# A nanobody against the MI domain of human eIF4G2

The site on the MI domain of human eukaryotic translation initiation factor 4 gamma 2 posed a problem of mixed chemistry. Its helices displayed nonpolar side chains beside charged and amide groups, so a binder had to cover a greasy surface without stranding polar groups away from water. Every structure and outcome here reflects a computational view of the interface, not a laboratory measurement.

Target sequence: ELLKLTETVVTEYLNSGNANEAVNGVREMRAPKHFLPEMLSKVIILSLDRSDEDKEKASSLISLLKQEGIATSDNFMQAFLNVLDQCPKLEVDIPLVKSYLAQFAARAIISELVSISELAQPLE

Starting nanobody: EVQLVESGGGLVKPGGSLRLSCAASGFDVENSFMAWFRQAPGKEREFVSAILRGDITIYVDSVKGRFTISRDNAKNSLYLQMNSLRAEDTAVYYCAAILRNPSDGSVSAYWGQGTLVTVSS

Structure prediction before any mutation:
């Protein structure tokens, strides 16, 4: 089950900080491309009730997955928008979730997870 | 058709204020991910501020406390109130919208043409 595997890989990474092990774990899942936004959503969500250091680890993993060609800026943007859609539900258990998502968005832009050159601009 | 049209730029003295507007058409600004970027001469375009679903706002550190992003859903417009302007704020300011394509869920960025802000004695 891809969701359970994702949770395992991400939780281990947030605990250990071992980025290469996390990337290898993601590759071994052999997830279909349409699952990638859901996988990245899980990376974000699992970090939300953790320390600022662990939230930074989540941003770093997403950046590394882009660098390795596993995930795209479009995958990340879909994931981030999906997490924002879940905000009312997440807020029940994480009262400061809006603040955390604002910080995550700022980190993503600063760490170049979302660059202007990678966002698609439709011609029509 | 998605269109974004910025206005409100101009020449202002240091310490002054300007309000930039971005009139949107082809989508509703309500609950949309919208942002302001700026580009100074000879520099790369940089993030300034964004407003997200739920009116979550973010700002680059250099403008916190001086700039305020907002939207008016009735006028379908995005604003950037810029106070305490400094020479380093001189740039072309761009409005952006980050929207889902309803056909496949992919995300696209749409840009305006920019409005020039010059902060000079």
């Amino acid at each position: 089950e891809l969701l359970k595997l994702t949770e395992t890989v991400v939780t281990e990474y947030l605990n250990s900080g071992n980025a290469n092990e996390a990337v290898n774990g993601v590759r071994e899942m052999r997830a279909p491309k349409h699952f990638l936004p859901e996988m990245l959503s899980k990376v974000i969500i699992l970090s939300l009730d953790r320390s600022d250091e662990d939230k930074e680890k989540a941003s770093s993993l997403i950046s590394l997955l882009k660098q390795e060609g596993i995930a795209t800026s479009d995958n990340f943007m879909q994931a981030f928008l999906n997490v924002l859609d879940q905000c009312p539900k997440l807020e029940v258990d994480i009262p400061l979730v809006k603040s955390y998502l604002a910080q995550f968005a700022a980190r993503a832009i600063i760490s170049e997870l979302v660059s202007i050159s990678e966002l698609a601009q439709p011609l029509e | 058709e998605v269109q974004l049209v910025e206005s409100g730029g101009g020449l202002v003295k240091p310490g002054g204020s300007l309000r930039l507007s971005c009139a949107a058409s082809g989508f509703d600004v309500e609950n949309s991910f919208m942002a302001w970027f700026r580009q100074a001469p000879g520099k790369e375009r940089e993030f300034v501020s964004a407003i997200l679903r739920g009116d979550i706002t973010i700002y680059v550190d250099s403008v916190k406390g001086r700039f305020t992003i907002s939207r008016d859903n009735a006028k379908n417009s995005l604003y950037l109130q810029m106070n305490s302007l400094r020479a380093e704020d001189t740039a072309v300011y761009y409005c952006a919208a980050i929207l889902r394509n309803p056909s496949d869920g992919s995300v696209s960025a749409y840009w305006g043409q920019g409005t020039l802000v010059t902060v000079s004695s």

Numbering runs sequentially along each chain, not by an antibody scheme, and all mutations were in the binder. Initially, binder Phe33 in CDR1 lay against target Met77, Phe80 and Leu81. CDR2 reached target Leu84, Asp85 and Ala102, while CDR3 ran along the target helix from Asp74 to Asp85.

## The base of CDR3 and CDR1

The first mutant combined Asp28→Thr, Ile98→Leu, Ser108→Lys and Ala109→Ser. Binder Ile98 and Ala109 had grazed target Met77 and Ala120, respectively, and the others had no steady partner. Computed against the starting design, the outcome was strongly negative for binding. No reliable pose emerged, and the sparse original contacts did not explain why.

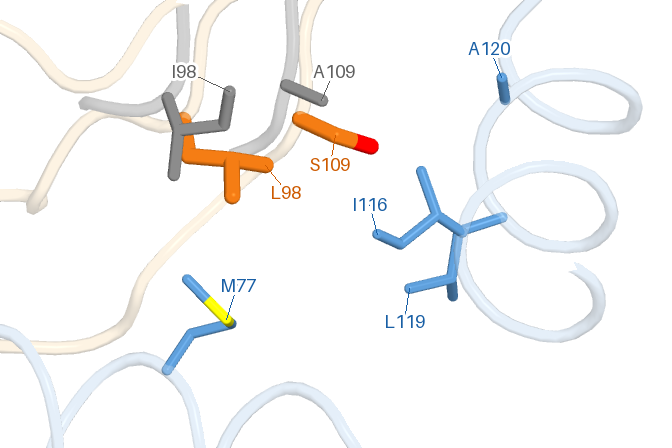
Ala109→Ser and Ile98→Leu near target Met77, Ile116, Leu119 and Ala120, with old side chains gray, new ones orange and target residues blue. These views use one predicted model apiece and draw its polar contacts as dashes; the discussion ignores those that don't recur across predictions.

Ser108→Lys was then tried alone, replacing a serine without lasting contacts. The prediction was that it hurt binding, and the start remained the working design. The lysine found no steady partner either. Framework contacts appeared and binder Ile58 lost target Ala105, but these shifts offered no clear cause.

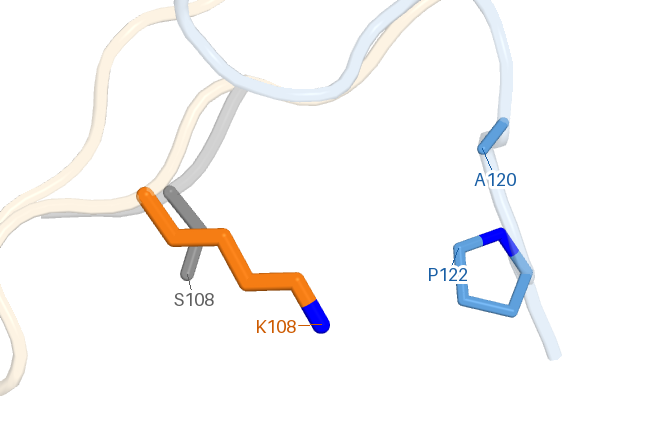
Ser108→Lys beside target Ala120 and Pro122.

Phe33→Val, Ile98→Met, Ser108→Val and Ala109→Met came next. Of the old residues, only Phe33 had packed firmly, against target Met77, Phe80 and Leu81. Predicted binding, given these mutations, dropped sharply. The binder could not be placed with confidence, plausibly because valine covered less nonpolar surface than the ring, although that change was not isolated.

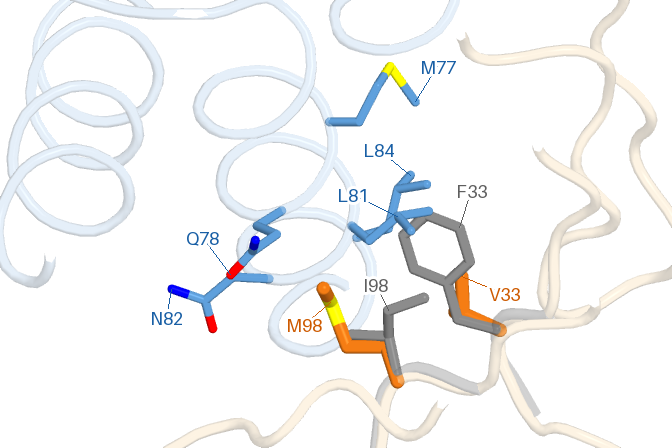
Phe33→Val and Ile98→Met near target Met77, Leu81 and Leu84, with the earlier binder superimposed.

## CDR2 and CDR3 around target Asp85

The next mutant carried Leu52→Met, Arg53→Lys, Ser106→Arg and Ser108→Lys. Binder Leu52 had touched target Phe80 and Leu84, and binder Arg53 had met target Leu84 and Asp85, while the serines made little contact. The model suggested that this set enhanced recognition of the target, and it became the working design.

Binder Met52 kept the leucine's partners and added target Ala105, and binder Lys53 preserved the salt bridge to target Asp85. Binder Arg106 and Lys108 only brushed the surface. Methionine's flexible reach may have helped, but no single mutation could be credited, and Ser108→Lys had been unfavorable alone.

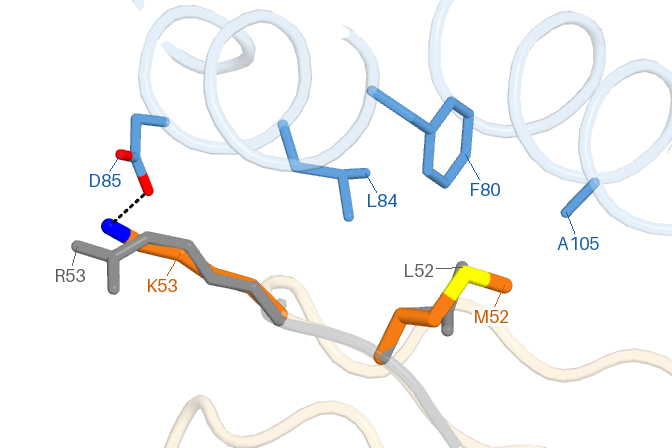
Leu52→Met and Arg53→Lys with target Phe80, Leu84, Asp85 and Ala105.

Met52→Leu, Arg100→Glu, Gly105→Leu and Arg106→Leu followed. Binder Arg100 had lain on target Leu81, hydrogen-bonded to target Asn82 and paired with target Asp85, while the binder's Gly105 backbone bonded to target Gln78. Against the working design, the computed outcome was strongly negative. No dependable pose remained, and a carboxylate facing target Asp85 was one likely source of repulsion.

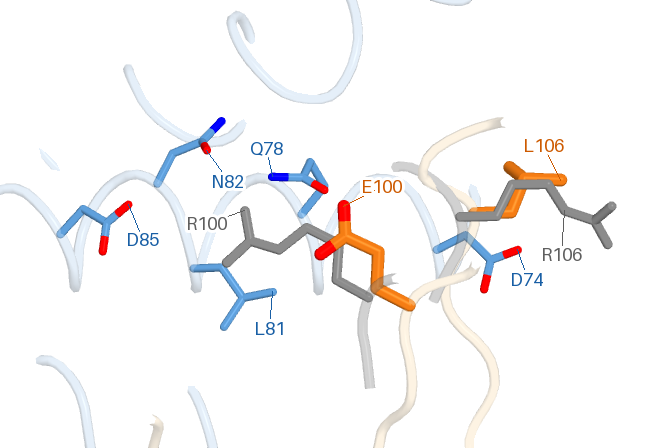
Arg100→Glu and Arg106→Leu with target Asp74, Gln78, Leu81, Asn82 and Asp85.

Another mutant joined Met52→Glu, Gly54→Trp, Arg100→Phe and Ala109→Val. Besides the methionine's packing and the arginine's polar bonds, the old contacts included a backbone hydrogen bond from binder Gly54 to target Lys98. In the model, the set seemed to hurt binding badly. Its placement was uncertain, perhaps because it put charge on a nonpolar patch while removing a salt bridge.

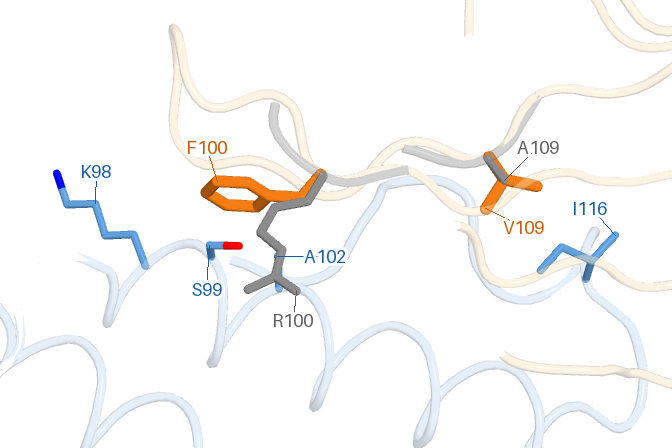
Arg100→Phe and Ala109→Val near target Lys98, Ser99, Ala102 and Ile116, with the earlier binder superimposed.

Met52→Thr, Arg100→Gln, Gly105→Ser and Arg106→Asn put neutral polar groups at positions that had faced the target from Asp74 to Asp85. Modelled binding fell steeply, with no trustworthy pose. Glutamine can form hydrogen bonds but not an ion pair, and threonine lacks methionine's reach, so either could have contributed.

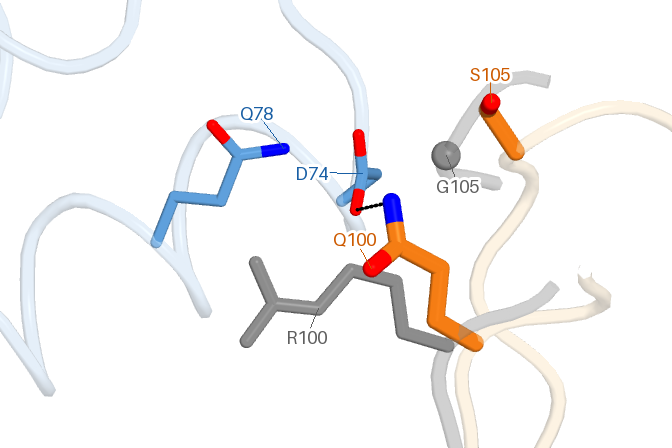
Arg100→Gln and Gly105→Ser near target Asp74 and Gln78, with the earlier binder superimposed.

## The edge at target Ile116 and the central patch

Ala109→Tyr enlarged a residue that had only skimmed target Ile116, Leu119 and Ala120. The model suggested slightly enhanced recognition, and the tyrosine was carried forward. It packed against target Ile116, probably closing a gap that the methyl group had left.

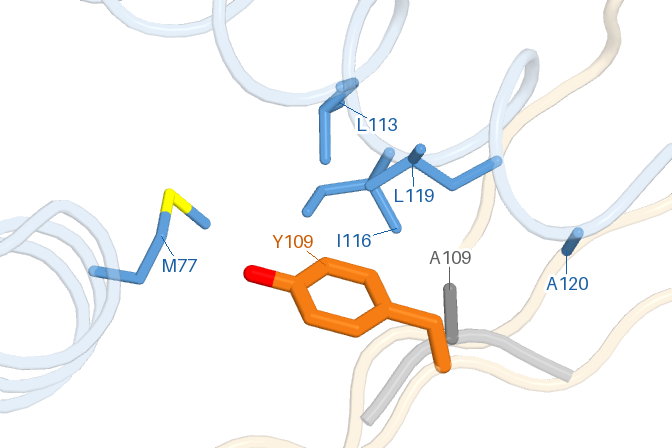
Ala109→Tyr among target Met77, Leu113, Ile116, Leu119 and Ala120.

Phe33→Trp, Gly54→Asp, Arg100→His and Tyr109→Arg were made together. Binder Phe33 had by then been touching target Phe80, Leu81, Ile109 and Leu113, and binder Arg100 still paired with target Asp85. The computed comparison was strongly negative for binding and gave no firm pose. Tryptophan may have crowded the patch, while the shorter, mostly neutral histidine would poorly replace arginine.

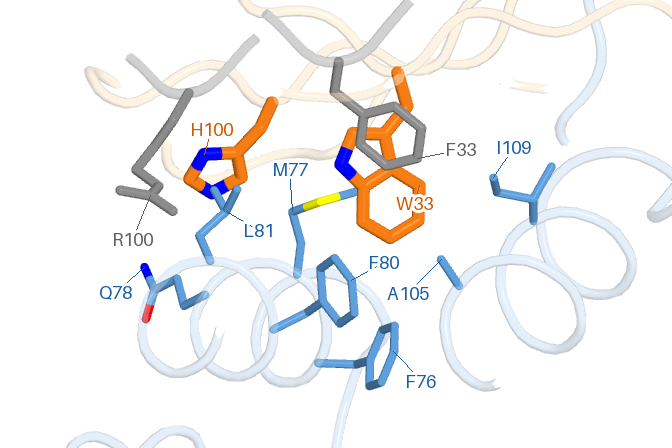
Phe33→Trp and Arg100→His with target Met77, Phe80, Leu81 and Ile109.

Glu30→Ser, Met52→Ile, Lys53→Arg and Tyr109→Ala altered a noncontacting residue and the partners of target Phe80, Asp85 and Ile116. The prediction marked this set as very harmful to binding, leaving its contacts unresolved. Since binder Arg53 and Ala109 had been accommodated in the starting design, suspicion fell on isoleucine, which branches close to the backbone.

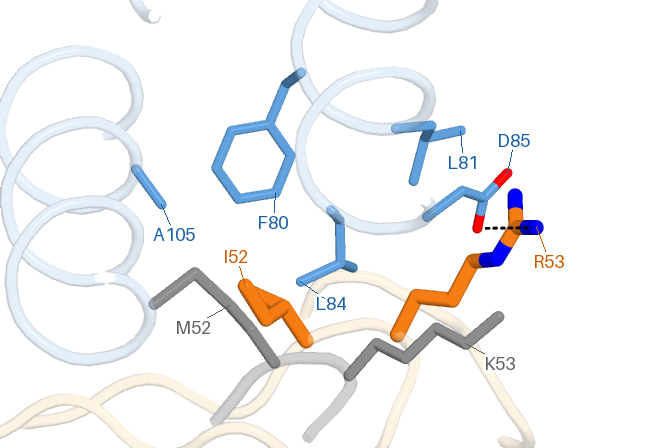
Lys53→Arg and Met52→Ile with target Phe80, Leu81, Leu84, Asp85 and Ala105.

Tyr109→Val replaced the ring resting on target Ile116. Predicted binding stayed level, and tyrosine was retained. Valine reached the same isoleucine, suggesting that a modest nonpolar group sufficed. Elsewhere, new packing appeared as binder Arg100 lost its hydrogen bond to target Asn82.

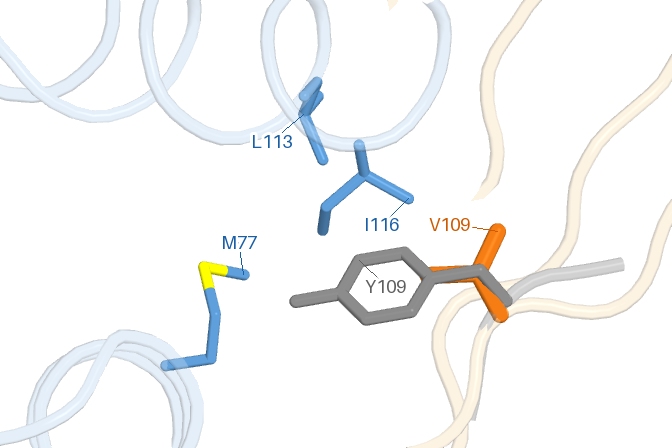
Tyr109→Val with target Met77, Leu113 and Ile116.

## CDR2 and its neighboring loops

Gly54→Phe added a side chain where the backbone had bonded to target Lys98. The model indicated no real effect on recognition, so glycine stayed. The ring packed against target Leu84, Cys87, Pro88 and Lys98, but the hydrogen bond disappeared. Binder Phe33 and Ile58 also lost target Phe80 and Ala102, respectively, so gains and losses may have cancelled.

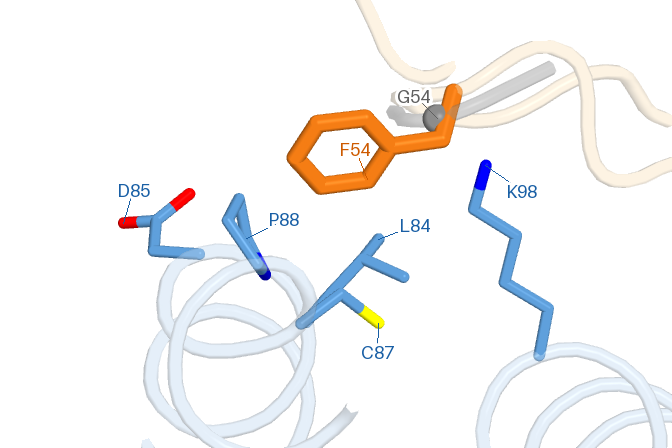
Gly54→Phe with target Leu84, Asp85, Cys87, Pro88 and Lys98.

Met52→Phe, Lys53→Arg, Arg100→His and Gly105→Asn changed the residues paired with target Asp85, along with partners of target Phe80 and Gln78. Computed against the working design, the result was heavily negative. No convincing pose was found. Losing the binder's Arg100 salt bridge was a plausible cause, as was added bulk at the methionine or glycine.

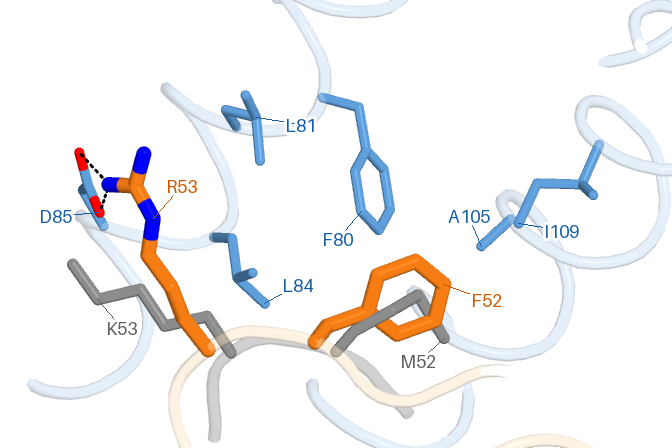
Met52→Phe and Lys53→Arg with target Phe80, Leu84, Asp85 and Ile109.

Met52→Ile and Lys53→Arg were next combined with Arg106→Ser and Tyr109→Ser. The old CDR2 pair had covered target Phe80, Leu84, Asp85 and Ala105, and the tyrosine had met target Ile116. This mutant seemed to hurt modelled binding greatly and had no settled pose. Isoleucine at binder position 52 was again suspect, though never tested alone.

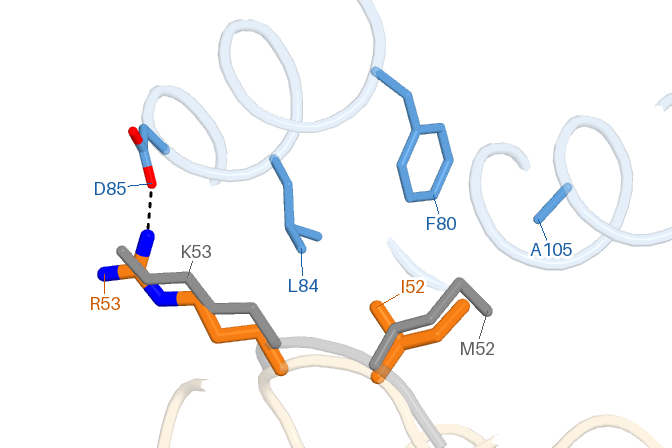
Met52→Ile and Lys53→Arg with target Phe80, Leu84, Asp85 and Ala105.

Glu30→Asp shortened a CDR1 side chain that had no regular target partner. Expected binding held level, and glutamate was kept. Aspartate likewise made no steady contact and preserved the charge, which probably explained the indifference, although binder Gly105 lost its bond to target Gln78.

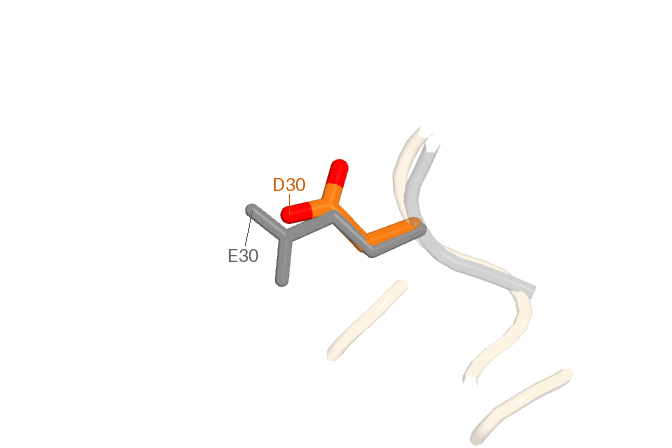
Glu30→Asp, with no target residue near enough to draw.

## The nonpolar faces at target Ala102 and Met77

Phe33→Val, Ile58→Tyr, Gly105→His and Tyr109→Phe spanned all the binding loops. Binder Ile58 had rested on target Ala102, Ala105 and Ile110, and binder Phe33 on the central patch. The model suggested severely hindered recognition and could not position the binder reliably. Tyrosine may have been too bulky against the target's alanines, or valine too small for the patch.

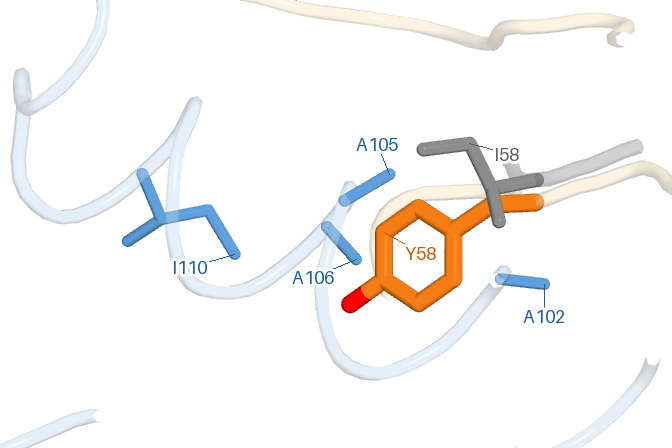
Ile58→Tyr with target Ala102, Ala105, Ala106 and Ile110.

Val107→Lys changed a residue that had nestled against target Met77, Gln78 and Leu81 while its backbone bonded to target Asp74. The computed outcome was strongly negative for binding. This mutation alone left no credible pose, probably because a long, charged side chain was costly to bury on that largely nonpolar surface.

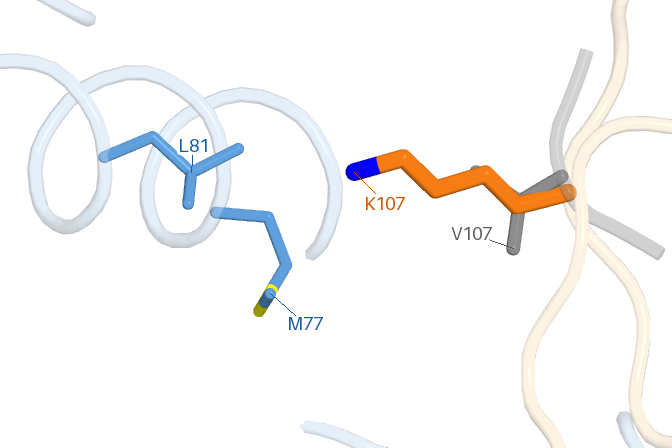
Val107→Lys near target Met77 and Leu81, with the earlier binder superimposed.

Ile58→Val trimmed the side chain lying on target Ala102, Ala105 and Ile110. It seemed not to matter for predicted binding, and isoleucine remained. Valine exchanged target Ala105 for Ala106 and kept the other partners, suggesting that either compact aliphatic group suited this helix face.

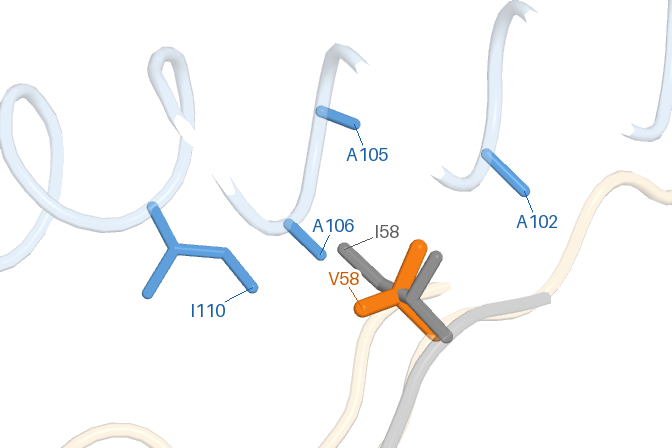
Ile58→Val with target Ala102, Ala105, Ala106 and Ile110.

Ser32→Ala, Gly54→Phe, Thr57→Ile and Tyr109→Ala were combined. The serine had lacked a steady partner, the glycine had bonded to target Lys98, the threonine had grazed target Ala102, and the tyrosine had leaned on target Ile116. Predicted binding rose slightly, and this mutant became the working design.

Binder Phe54 covered target Leu84, Cys87 and Pro88, while the other new residues made faint contact or none. Binder Met52 lost target Ala105, and binder Glu44 no longer sat near the like-charged target Glu118. New packing and reduced repulsion may have contributed, but Gly54→Phe alone had been neutral, so the gain belonged to the set.

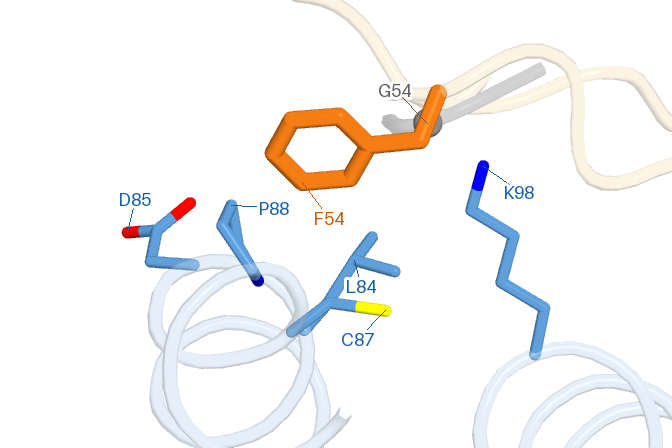
Gly54→Phe with target Leu84, Asp85, Cys87, Pro88 and Lys98.

## The whole interface

That last mutant was the best overall, with a confidently modelled interface and predicted binding far better than the start's. It carried Ser32→Ala, Leu52→Met, Arg53→Lys, Gly54→Phe, Thr57→Ile, Ser106→Arg and Ser108→Lys.

Final nanobody: EVQLVESGGGLVKPGGSLRLSCAASGFDVENAFMAWFRQAPGKEREFVSAIMKFDIIIYVDSVKGRFTISRDNAKNSLYLQMNSLRAEDTAVYYCAAILRNPSDGRVKAYWGQGTLVTVSS

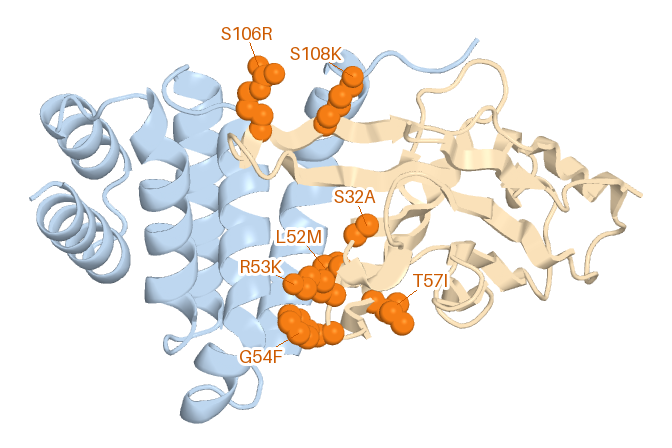
The final complex, with the target pale blue, the binder pale orange and side chains that differ from the start as orange spheres.

The predictions favored a nonpolar binder surface bordered by positive charge. Binder Val107 on target Met77 had the most direct support, since lysine there was very damaging by itself. Evidence from combined mutations also favored binder Phe33 and Met52 over target Phe80, Leu81 and Leu84, binder Arg100 and Lys53 beside target Asp85, and binder Gly105 against target Gln78.

Other binder positions allowed more latitude. Position 58 accepted isoleucine or valine, and position 54 glycine or phenylalanine. At position 109, tyrosine was slightly preferred to alanine in isolation and valine matched it, yet alanine served in the best combination. The predictions argued against placing charge on the nonpolar patch and, less certainly, against replacing binder Phe33, Arg100 or Gly105, or putting a β-branched residue at binder position 52.